# Redesigning a minibinder against a phage gp6-like head-tail connector protein

Target sequence: MLLTLDEIKMQCRLENDFTDEDRLLELLALAAEAKATTYLNRNLYKTNDEIPELDEDGMVITEDIRLGLLMLVSHWYENRSSVSELEKSATPMAFEFLLQPRRLPVSGF

Starting binder, 74 residues: MKTYTLFSDSFKNSEGEYERIHIAVSDDGETYMLRELVESFDETEEEIKESFLEAIKEFEGEDVESKEFIYFSN

Here is the predicted structure of the unmutated complex.
């Protein structure tokens, strides 16, 4: 998980010692990472040492991408669907603006 | 056919209820969310995954599959 619970809770305006929803926040963070890697067409890592040699397009997470992830997590947290209805979730425009400069085209060639 | 990365968590919410939340992220960037209240956490991981895929299939009106399912159980 690229984000910490502390920064997620700060973004969601939750107290650090409120742990009742920690696993929900972790789920949202992992889902946001999946959306980011899909949007960027690249995998994200905490450090350069973690990038596999075969992953030529992998990159270390930057502060603009981190902010984009935090905004997406907080958006989902505050705009959870009605119980028992599947809903298509809108992507905040700020998320796309923050990540777009680092986006690669689909297809590795 | 669309392929999804699926995320599900079963937890006790702040109201003391047993809740399950689901998120699907498609390869084309679409996102689905589903919240449900359950009486227990007795369903298997596979049952939860297949139920969520079926809900997406019903909404989309076409076949869907998962490439990965990340499940947090209580």
């Amino acid at each position: 998980m690229l984000l910490t619970l502390d920064e997620i809770k700060m973004q969601c305006r939750l107290e650090n010692d409120f742990t009742d929803e920690d696993r929900l926040l972790e789920l949202l963070a992992l889902a946001a990472e999946a959306k980011a890697t899909t949007y960027l067409n690249r995998n994200l890592y905490k450090t350069n040492d973690e990038i596999p040699e075969l992953d030529e397009d992998g990159m270390v997470i930057t502060e603009d991408i981190r902010l984009g992830l935090l905004m997406l997590v907080s958006h989902w947290y505050e705009n959870r669907s009605s119980v028992s209805e599947l809903e298509k979730s809108a992507t905040p425009m700020a998320f796309e603006f923050l990540l777009q400069p680092r986006r690669l085209p689909v297809s590795g060639f | 056919m669309k392929t999804y990365t699926l995320f599900s968590d079963s937890f006790k919410n702040s109201e003391g209820e047993y809740e399950r939340i689901h998120i699907a992220v498609s390869d084309d960037g679409e996102t689905y969310m589903l919240r449900e209240l359950v009486e227990s956490f007795d369903e298997t991981e596979e049952e939860i995954k297949e139920s969520f895929l079926e809900a997406i299939k019903e909404f989309e009106g076409e076949d869907v599959e998962s490439k990965e399912f990340i499940y947090f159980s209580n």

The site on the connector protein includes a helical face from Asp20 to Thr38, the helical residues Trp76, Arg80 and Ser81, and a loop from Val83 to Ser89. The binder meets it mainly with its strands. All structures and binding effects here are predicted by computer, not measured in a laboratory.

Each round swaps binder residues in the working design, the best so far, and compares the variant with it.

## Round 1: Asp27His

Q: If you try Asp27His, what do you anticipate for binding?

A: Essentially no predicted change. In a binder loop, Asp27 only grazes target Thr38, while histidine rests against it. Small gains and losses elsewhere may cancel, and the starting design stays.

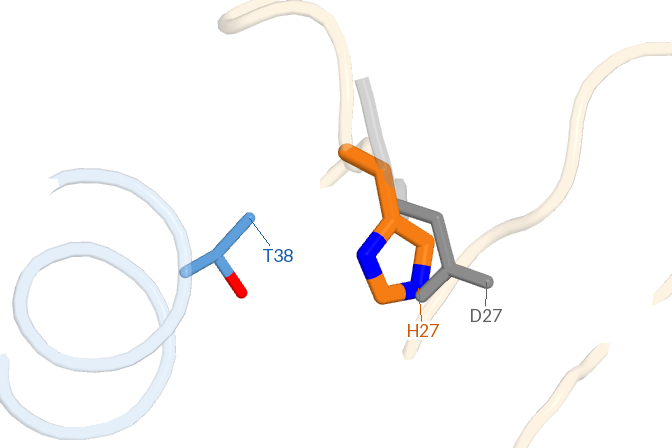
Asp27His beside target Thr38, with the old side chain gray, the new one orange and target residues blue. Here and below, any dashes link polar atoms that lie close in one sampled model; the text follows the consensus of the predictions, so the two can differ.

## Round 2: Ser14Arg and Thr31Val

Q: Might the Ser14Arg, Thr31Val variant be expected to bind more poorly?

A: No, it should bind better. Loop residue Ser14 has no lasting contact, whereas arginine reaches target Phe18. On strand 3, valine keeps threonine's contacts with target Trp76 and Ser89, including the backbone hydrogen bond to Ser89, and adds Lys35. Replacing a hydroxyl with a methyl plausibly suits these neighbors, but neither swap is tested alone. Both carry forward.

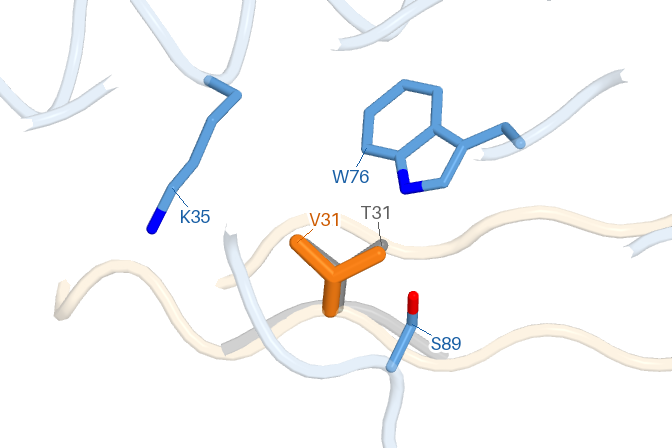
Thr31Val with target Lys35, Trp76 and Ser89.

## Round 3: Leu34Asp

Q: Leu34Asp would impair recognition of the target. True?

A: Not true; recognition is predicted to improve. Leucine on strand 3 lies along target Ser84, Glu85 and Leu86. Aspartate gives up Ser84 but hydrogen-bonds to the Leu86 backbone, and binder Ile23 gains target Trp76. A short polar side chain may fit this loop's backbone well. Asp34 joins the working design.

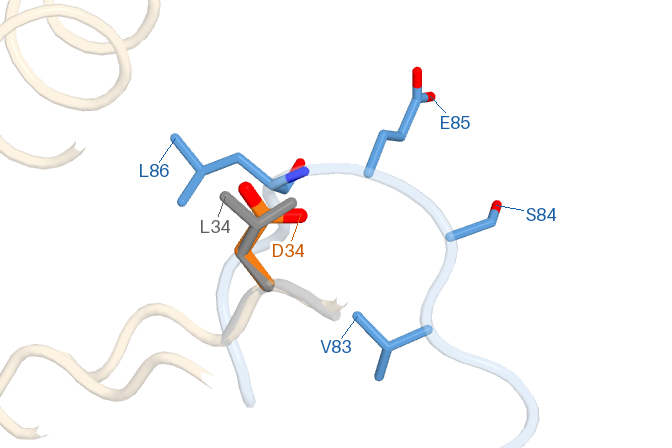
Leu34Asp against target Val83 to Leu86.

## Round 4: Phe7Met and Arg35Gly

Q: With Phe7Met and Arg35Gly, how would the binder fare against the working design?

A: Likely far worse, with no reliable bound arrangement predicted. Phe7 on strand 1 covers target Leu27, Leu30, Ala31 and Ala34, and Arg35 on strand 3 touches target Val83. Trading a broad ring for a flexible chain could weaken one contact, and deleting a side chain the other. Both swaps are dropped.

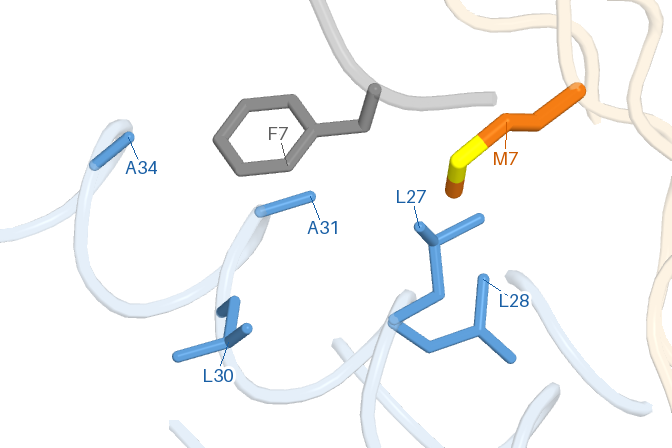
Phe7Met, overlaid on the earlier design's pose, with target Leu27, Leu28, Leu30, Ala31 and Ala34.

## Round 5: Asp9Leu

Q: With Asp9Leu, is predicted binding tightened or loosened?

A: Greatly loosened, by the look of it, and the variant finds no convincing placement. Asp9 on strand 1 touches target Leu27 and forms a salt bridge with target Arg23. Leucine cannot make that bridge, which may matter in this particular design. Asp9 stays.

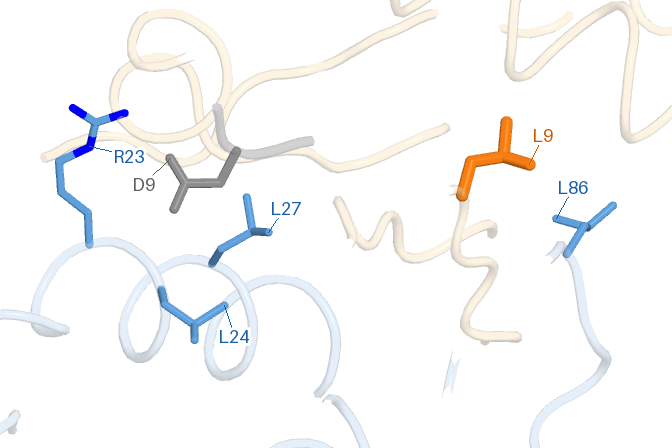
Asp9Leu, overlaid on the earlier design's pose, with target Arg23, Leu24, Leu27 and Leu86.

## Round 6: Asp34Glu

Q: What happens to binding when the binder carries Asp34Glu?

A: Predicted binding deteriorates. Glutamate still touches target Leu86 but loses both the hydrogen bond to its backbone and the contact with Glu85. The charge is unchanged, so the extra methylene probably places the carboxylate less well. Asp34 remains.

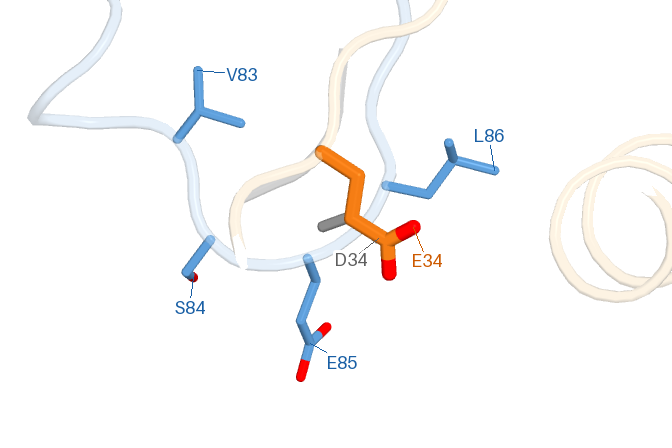
Asp34Glu beside target Val83 to Leu86.

## Round 7: Ala55Ile and Glu60Tyr

Q: What would you anticipate from Ala55Ile with Glu60Tyr?

A: A large predicted decline. Both sit in the binder's helix, where Ala55 skims target Leu86 and Glu60 skims Lys88. Isoleucine meets Leu86 more fully, while tyrosine only brushes Leu86 to Lys88. Binder Phe59 loses target Lys88, and binder Ile23 loses Trp76. The added bulk may disturb the fit, and the pair is discarded.

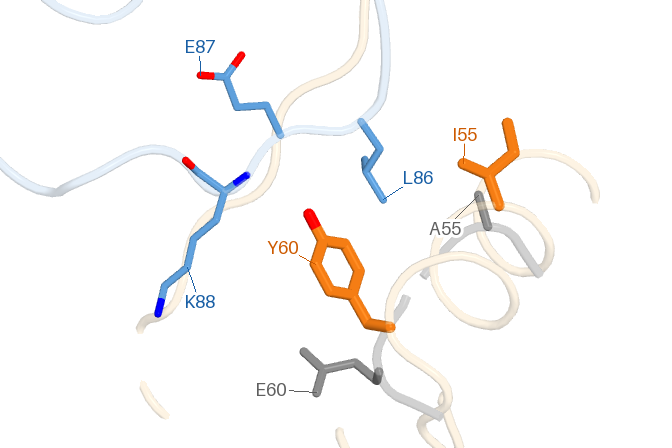
Glu60Tyr and Ala55Ile near target Leu86, Glu87 and Lys88.

## Round 8: Val31Glu

Q: Might Val31Glu be expected to bind more poorly?

A: Yes, poorer binding is expected. Glutamate keeps valine's contacts with target Trp76 and Ser89, and adds a salt bridge to Lys35 and a hydrogen bond to Thr91. However, binder Val25 and Met33 lose contacts. Confining a charge beside tryptophan may cost more than the new bonds repay. Val31 stays.

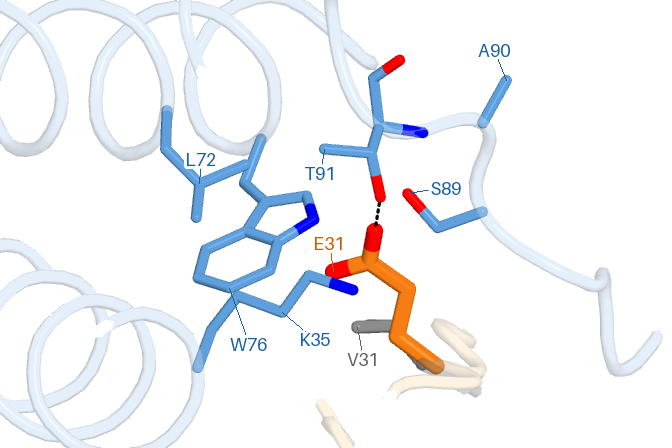
Val31Glu among the target's Lys35, Leu72, Trp76, Ser89, Ala90 and Thr91.

## Round 9: Phe11Arg

Q: Phe11Arg would impair recognition. True?

A: Not true; modelled recognition improves. Phe11 on strand 1 makes no persistent contact, but arginine hydrogen-bonds to the backbone of target Asp20. Binder Arg14 also gains a hydrogen bond to target Tyr77. A long positive side chain plausibly suits the acidic patch at target Asp20 and Glu21. Arg11 is kept.

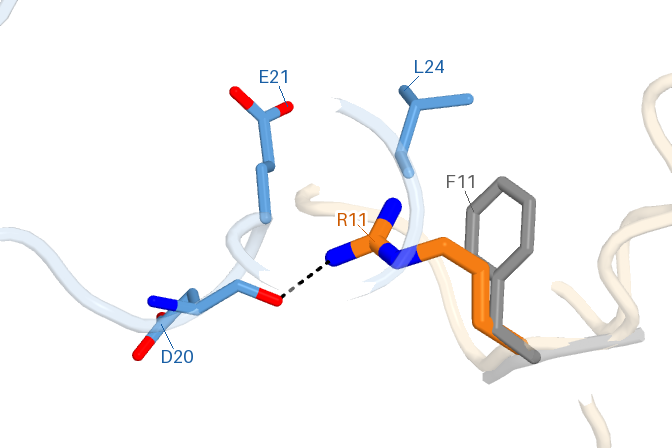
Phe11Arg near target Asp20, Glu21 and Leu24.

## Round 10: Arg35Glu

Q: How would Arg35Glu fare relative to the working design?

A: Far worse, the prediction says. Arg35 leans on target Val83 and hydrogen-bonds to the backbones of Arg80, Ser81 and Val83. Glutamate touches Arg80 to Ser82 and forms a salt bridge with Arg80, but it cannot donate hydrogen bonds to backbone carbonyls. That loss seems to outweigh the charge pairing, so Arg35 remains.

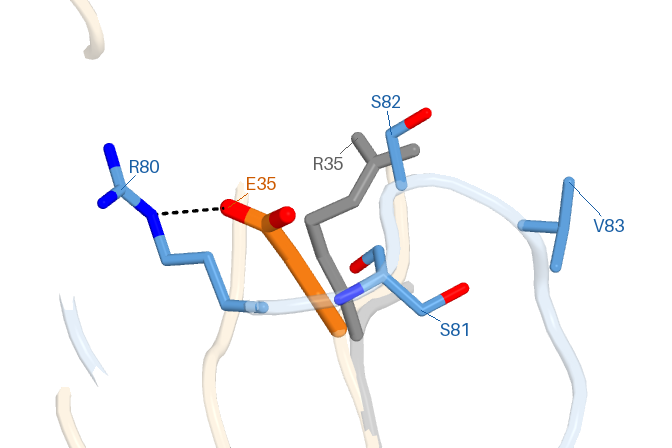
Arg35Glu with target Arg80 to Val83.

## Round 11: Val31Gly and Phe59Lys

Q: Do Val31Gly and Phe59Lys together tighten or loosen binding?

A: They loosen it greatly in the model. Glycine keeps the backbone bond to target Ser89 but loses valine's side-chain contacts with Lys35, Trp76 and Ser89. In the helix, Phe59 covers target Leu86 and Lys88; lysine retains Leu86 and bonds to its backbone, but loses Lys88. Lost nonpolar cover at either position could be responsible. Neither swap is kept.

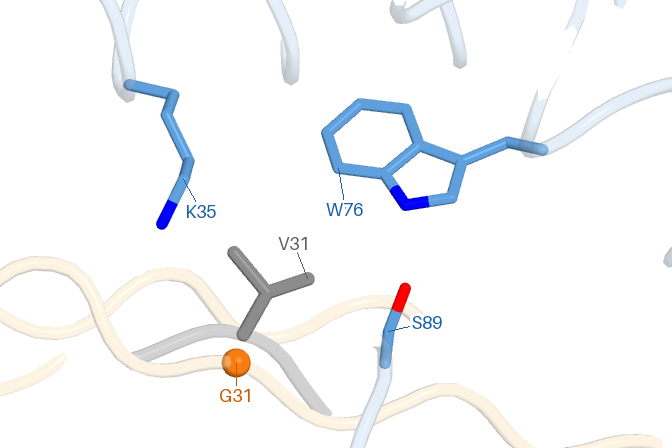
Val31Gly with target Lys35, Trp76 and Ser89.

## Round 12: Asp9Leu and Phe72Leu

Q: What happens to binding with Asp9Leu and Phe72Leu?

A: Predicted binding improves. Asp9 by now touches only target Leu27, whereas leucine spans Arg23, Leu24 and Leu27. On strand 5, Leu72 keeps phenylalanine's contacts with target Glu26 and Leu27 but releases Arg23.

Why does this differ from round 5? There is no longer an Asp9 salt bridge to lose, and the smaller residue 72 may make room. The binder has also gained Arg11, so the cause cannot be isolated. Both leucines carry forward.

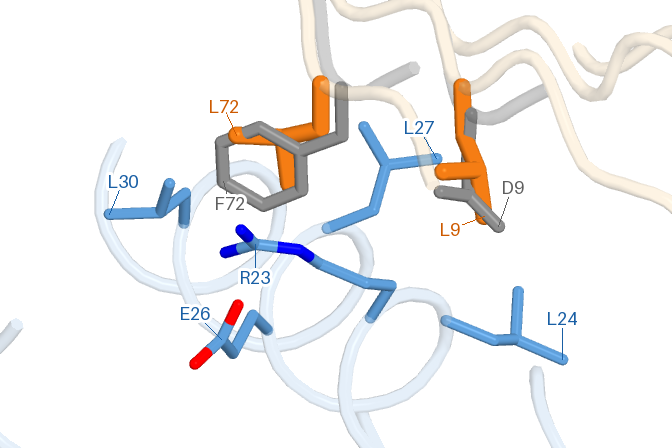
Phe72Leu and Asp9Leu against target Arg23, Leu24, Glu26, Leu27 and Leu30.

## Round 13: Asp27Ile and Tyr32Glu

Q: If you try Asp27Ile with Tyr32Glu, what do you anticipate?

A: A steep predicted decline, with no dependable docking position. Asp27 scarcely reaches target Thr38, while Tyr32 on strand 3 lies against target Leu86 and Lys88. Losing that ring is a plausible cause, though isoleucine could also upset the binder's loop. Both are dropped.

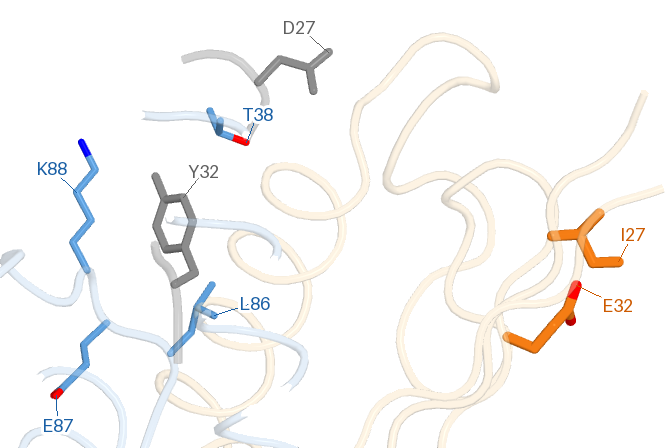
Tyr32Glu and Asp27Ile, overlaid on the earlier design's pose, with target Thr38, Leu86, Glu87 and Lys88.

## Round 14: Val31Glu

Q: In the current working design, might Val31Glu be expected to bind more poorly?

A: Yes, weaker binding is again predicted. Glutamate hydrogen-bonds to target Thr91, but this time loses valine's Lys35 contact without forming a salt bridge. As before, binder Val25 loses target Ala34 and binder Met33 loses Ser89, suggesting that glutamate unsettles the surrounding fit. Val31 stays.

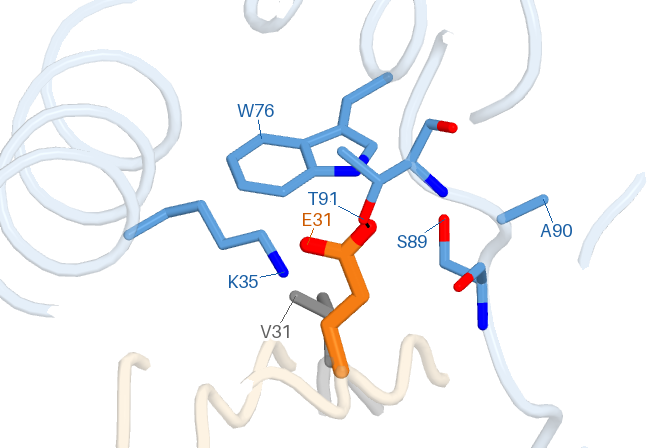
Val31Glu with target Lys35, Trp76, Ser89, Ala90 and Thr91.

## Round 15: Phe7Val and Ser26Arg

Q: Phe7Val with Ser26Arg would impair recognition. True?

A: True, and the predicted damage is large. Valine keeps target Leu27 and Leu30 but no longer reaches Ala31 and Ala34. On strand 2, serine and arginine alike hardly meet target Thr38. The shrunken cover at position 7 is the likelier cause, though it is not tested alone. The pair is discarded.

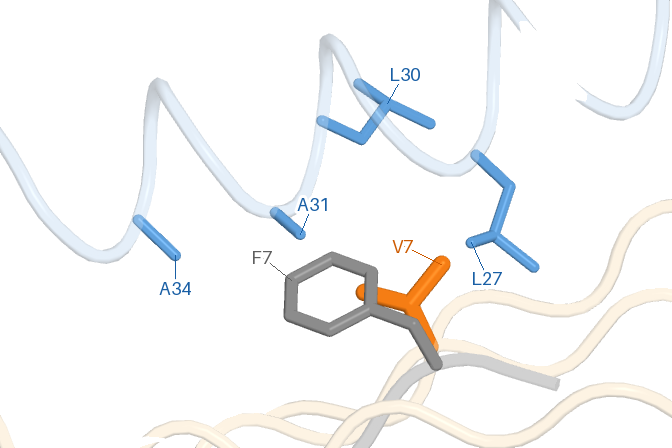
Phe7Val over target Leu27, Leu30, Ala31 and Ala34.

## Round 16: Tyr32Phe and Asp34Lys

Q: With Tyr32Phe and Asp34Lys, how would the binder fare?

A: Likely on par with the working design in predicted binding. Phenylalanine preserves the ring's contacts with target Leu86 and Lys88. Lysine touches Leu86 but loses aspartate's backbone hydrogen bond and Glu85 contact. The contacts do not explain why that loss is tolerated here but not with glutamate. The working design stands.

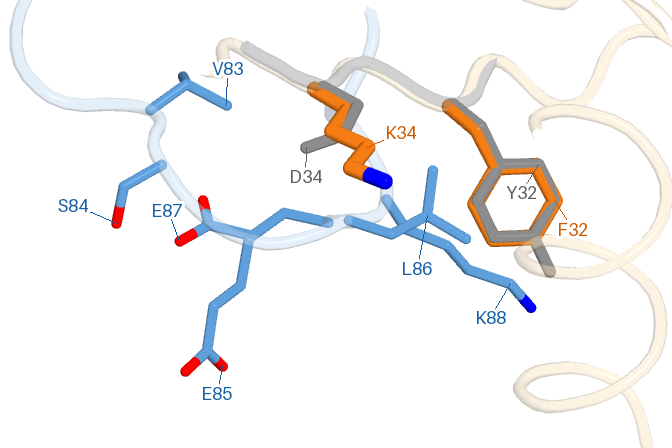
Asp34Lys and Tyr32Phe along target Val83 to Lys88.

## The best design

The round 12 design is best overall, carrying Asp9Leu, Phe11Arg, Ser14Arg, Thr31Val, Leu34Asp and Phe72Leu. It is predicted to bind far better than the start, with a confidently modelled interface.

Final sequence: MKTYTLFSLSRKNREGEYERIHIAVSDDGEVYMDRELVESFDETEEEIKESFLEAIKEFEGEDVESKEFIYLSN

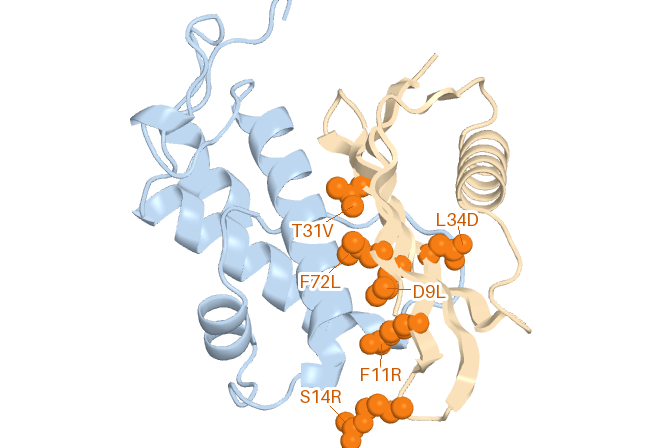
The whole final complex, with the target pale blue, the binder pale orange and side chains that differ from the start as orange spheres.

## What this target wants

On the target's helical face, the predictions favor nonpolar cover from binder Phe7, Ile21, Ile23 and Val25. Leucines at binder positions 9 and 72 extend it, although Leu9 is favored only in the later design, paired with Leu72. Binder Arg11 suits the acidic edge, where it ends up salt-bridged to target Glu21.

Along the target's loop, they favor backbone pairing by binder Val31 and Met33, a compact nonpolar side chain at 31, and rings at 32 and 59 against target Leu86 and Lys88. Aspartate beats leucine and glutamate at binder position 34, though lysine is tolerated alongside Phe32. Position 35 favors arginine, which can donate hydrogen bonds to the target's backbone.

The predictions argue against glutamate at binder positions 31, 34 and 35, even where it gains a salt bridge. On the less certain evidence of paired swaps, they also discourage replacing the rings at 7, 32 and 59 with nonaromatic side chains, or adding bulk at 55 and 60.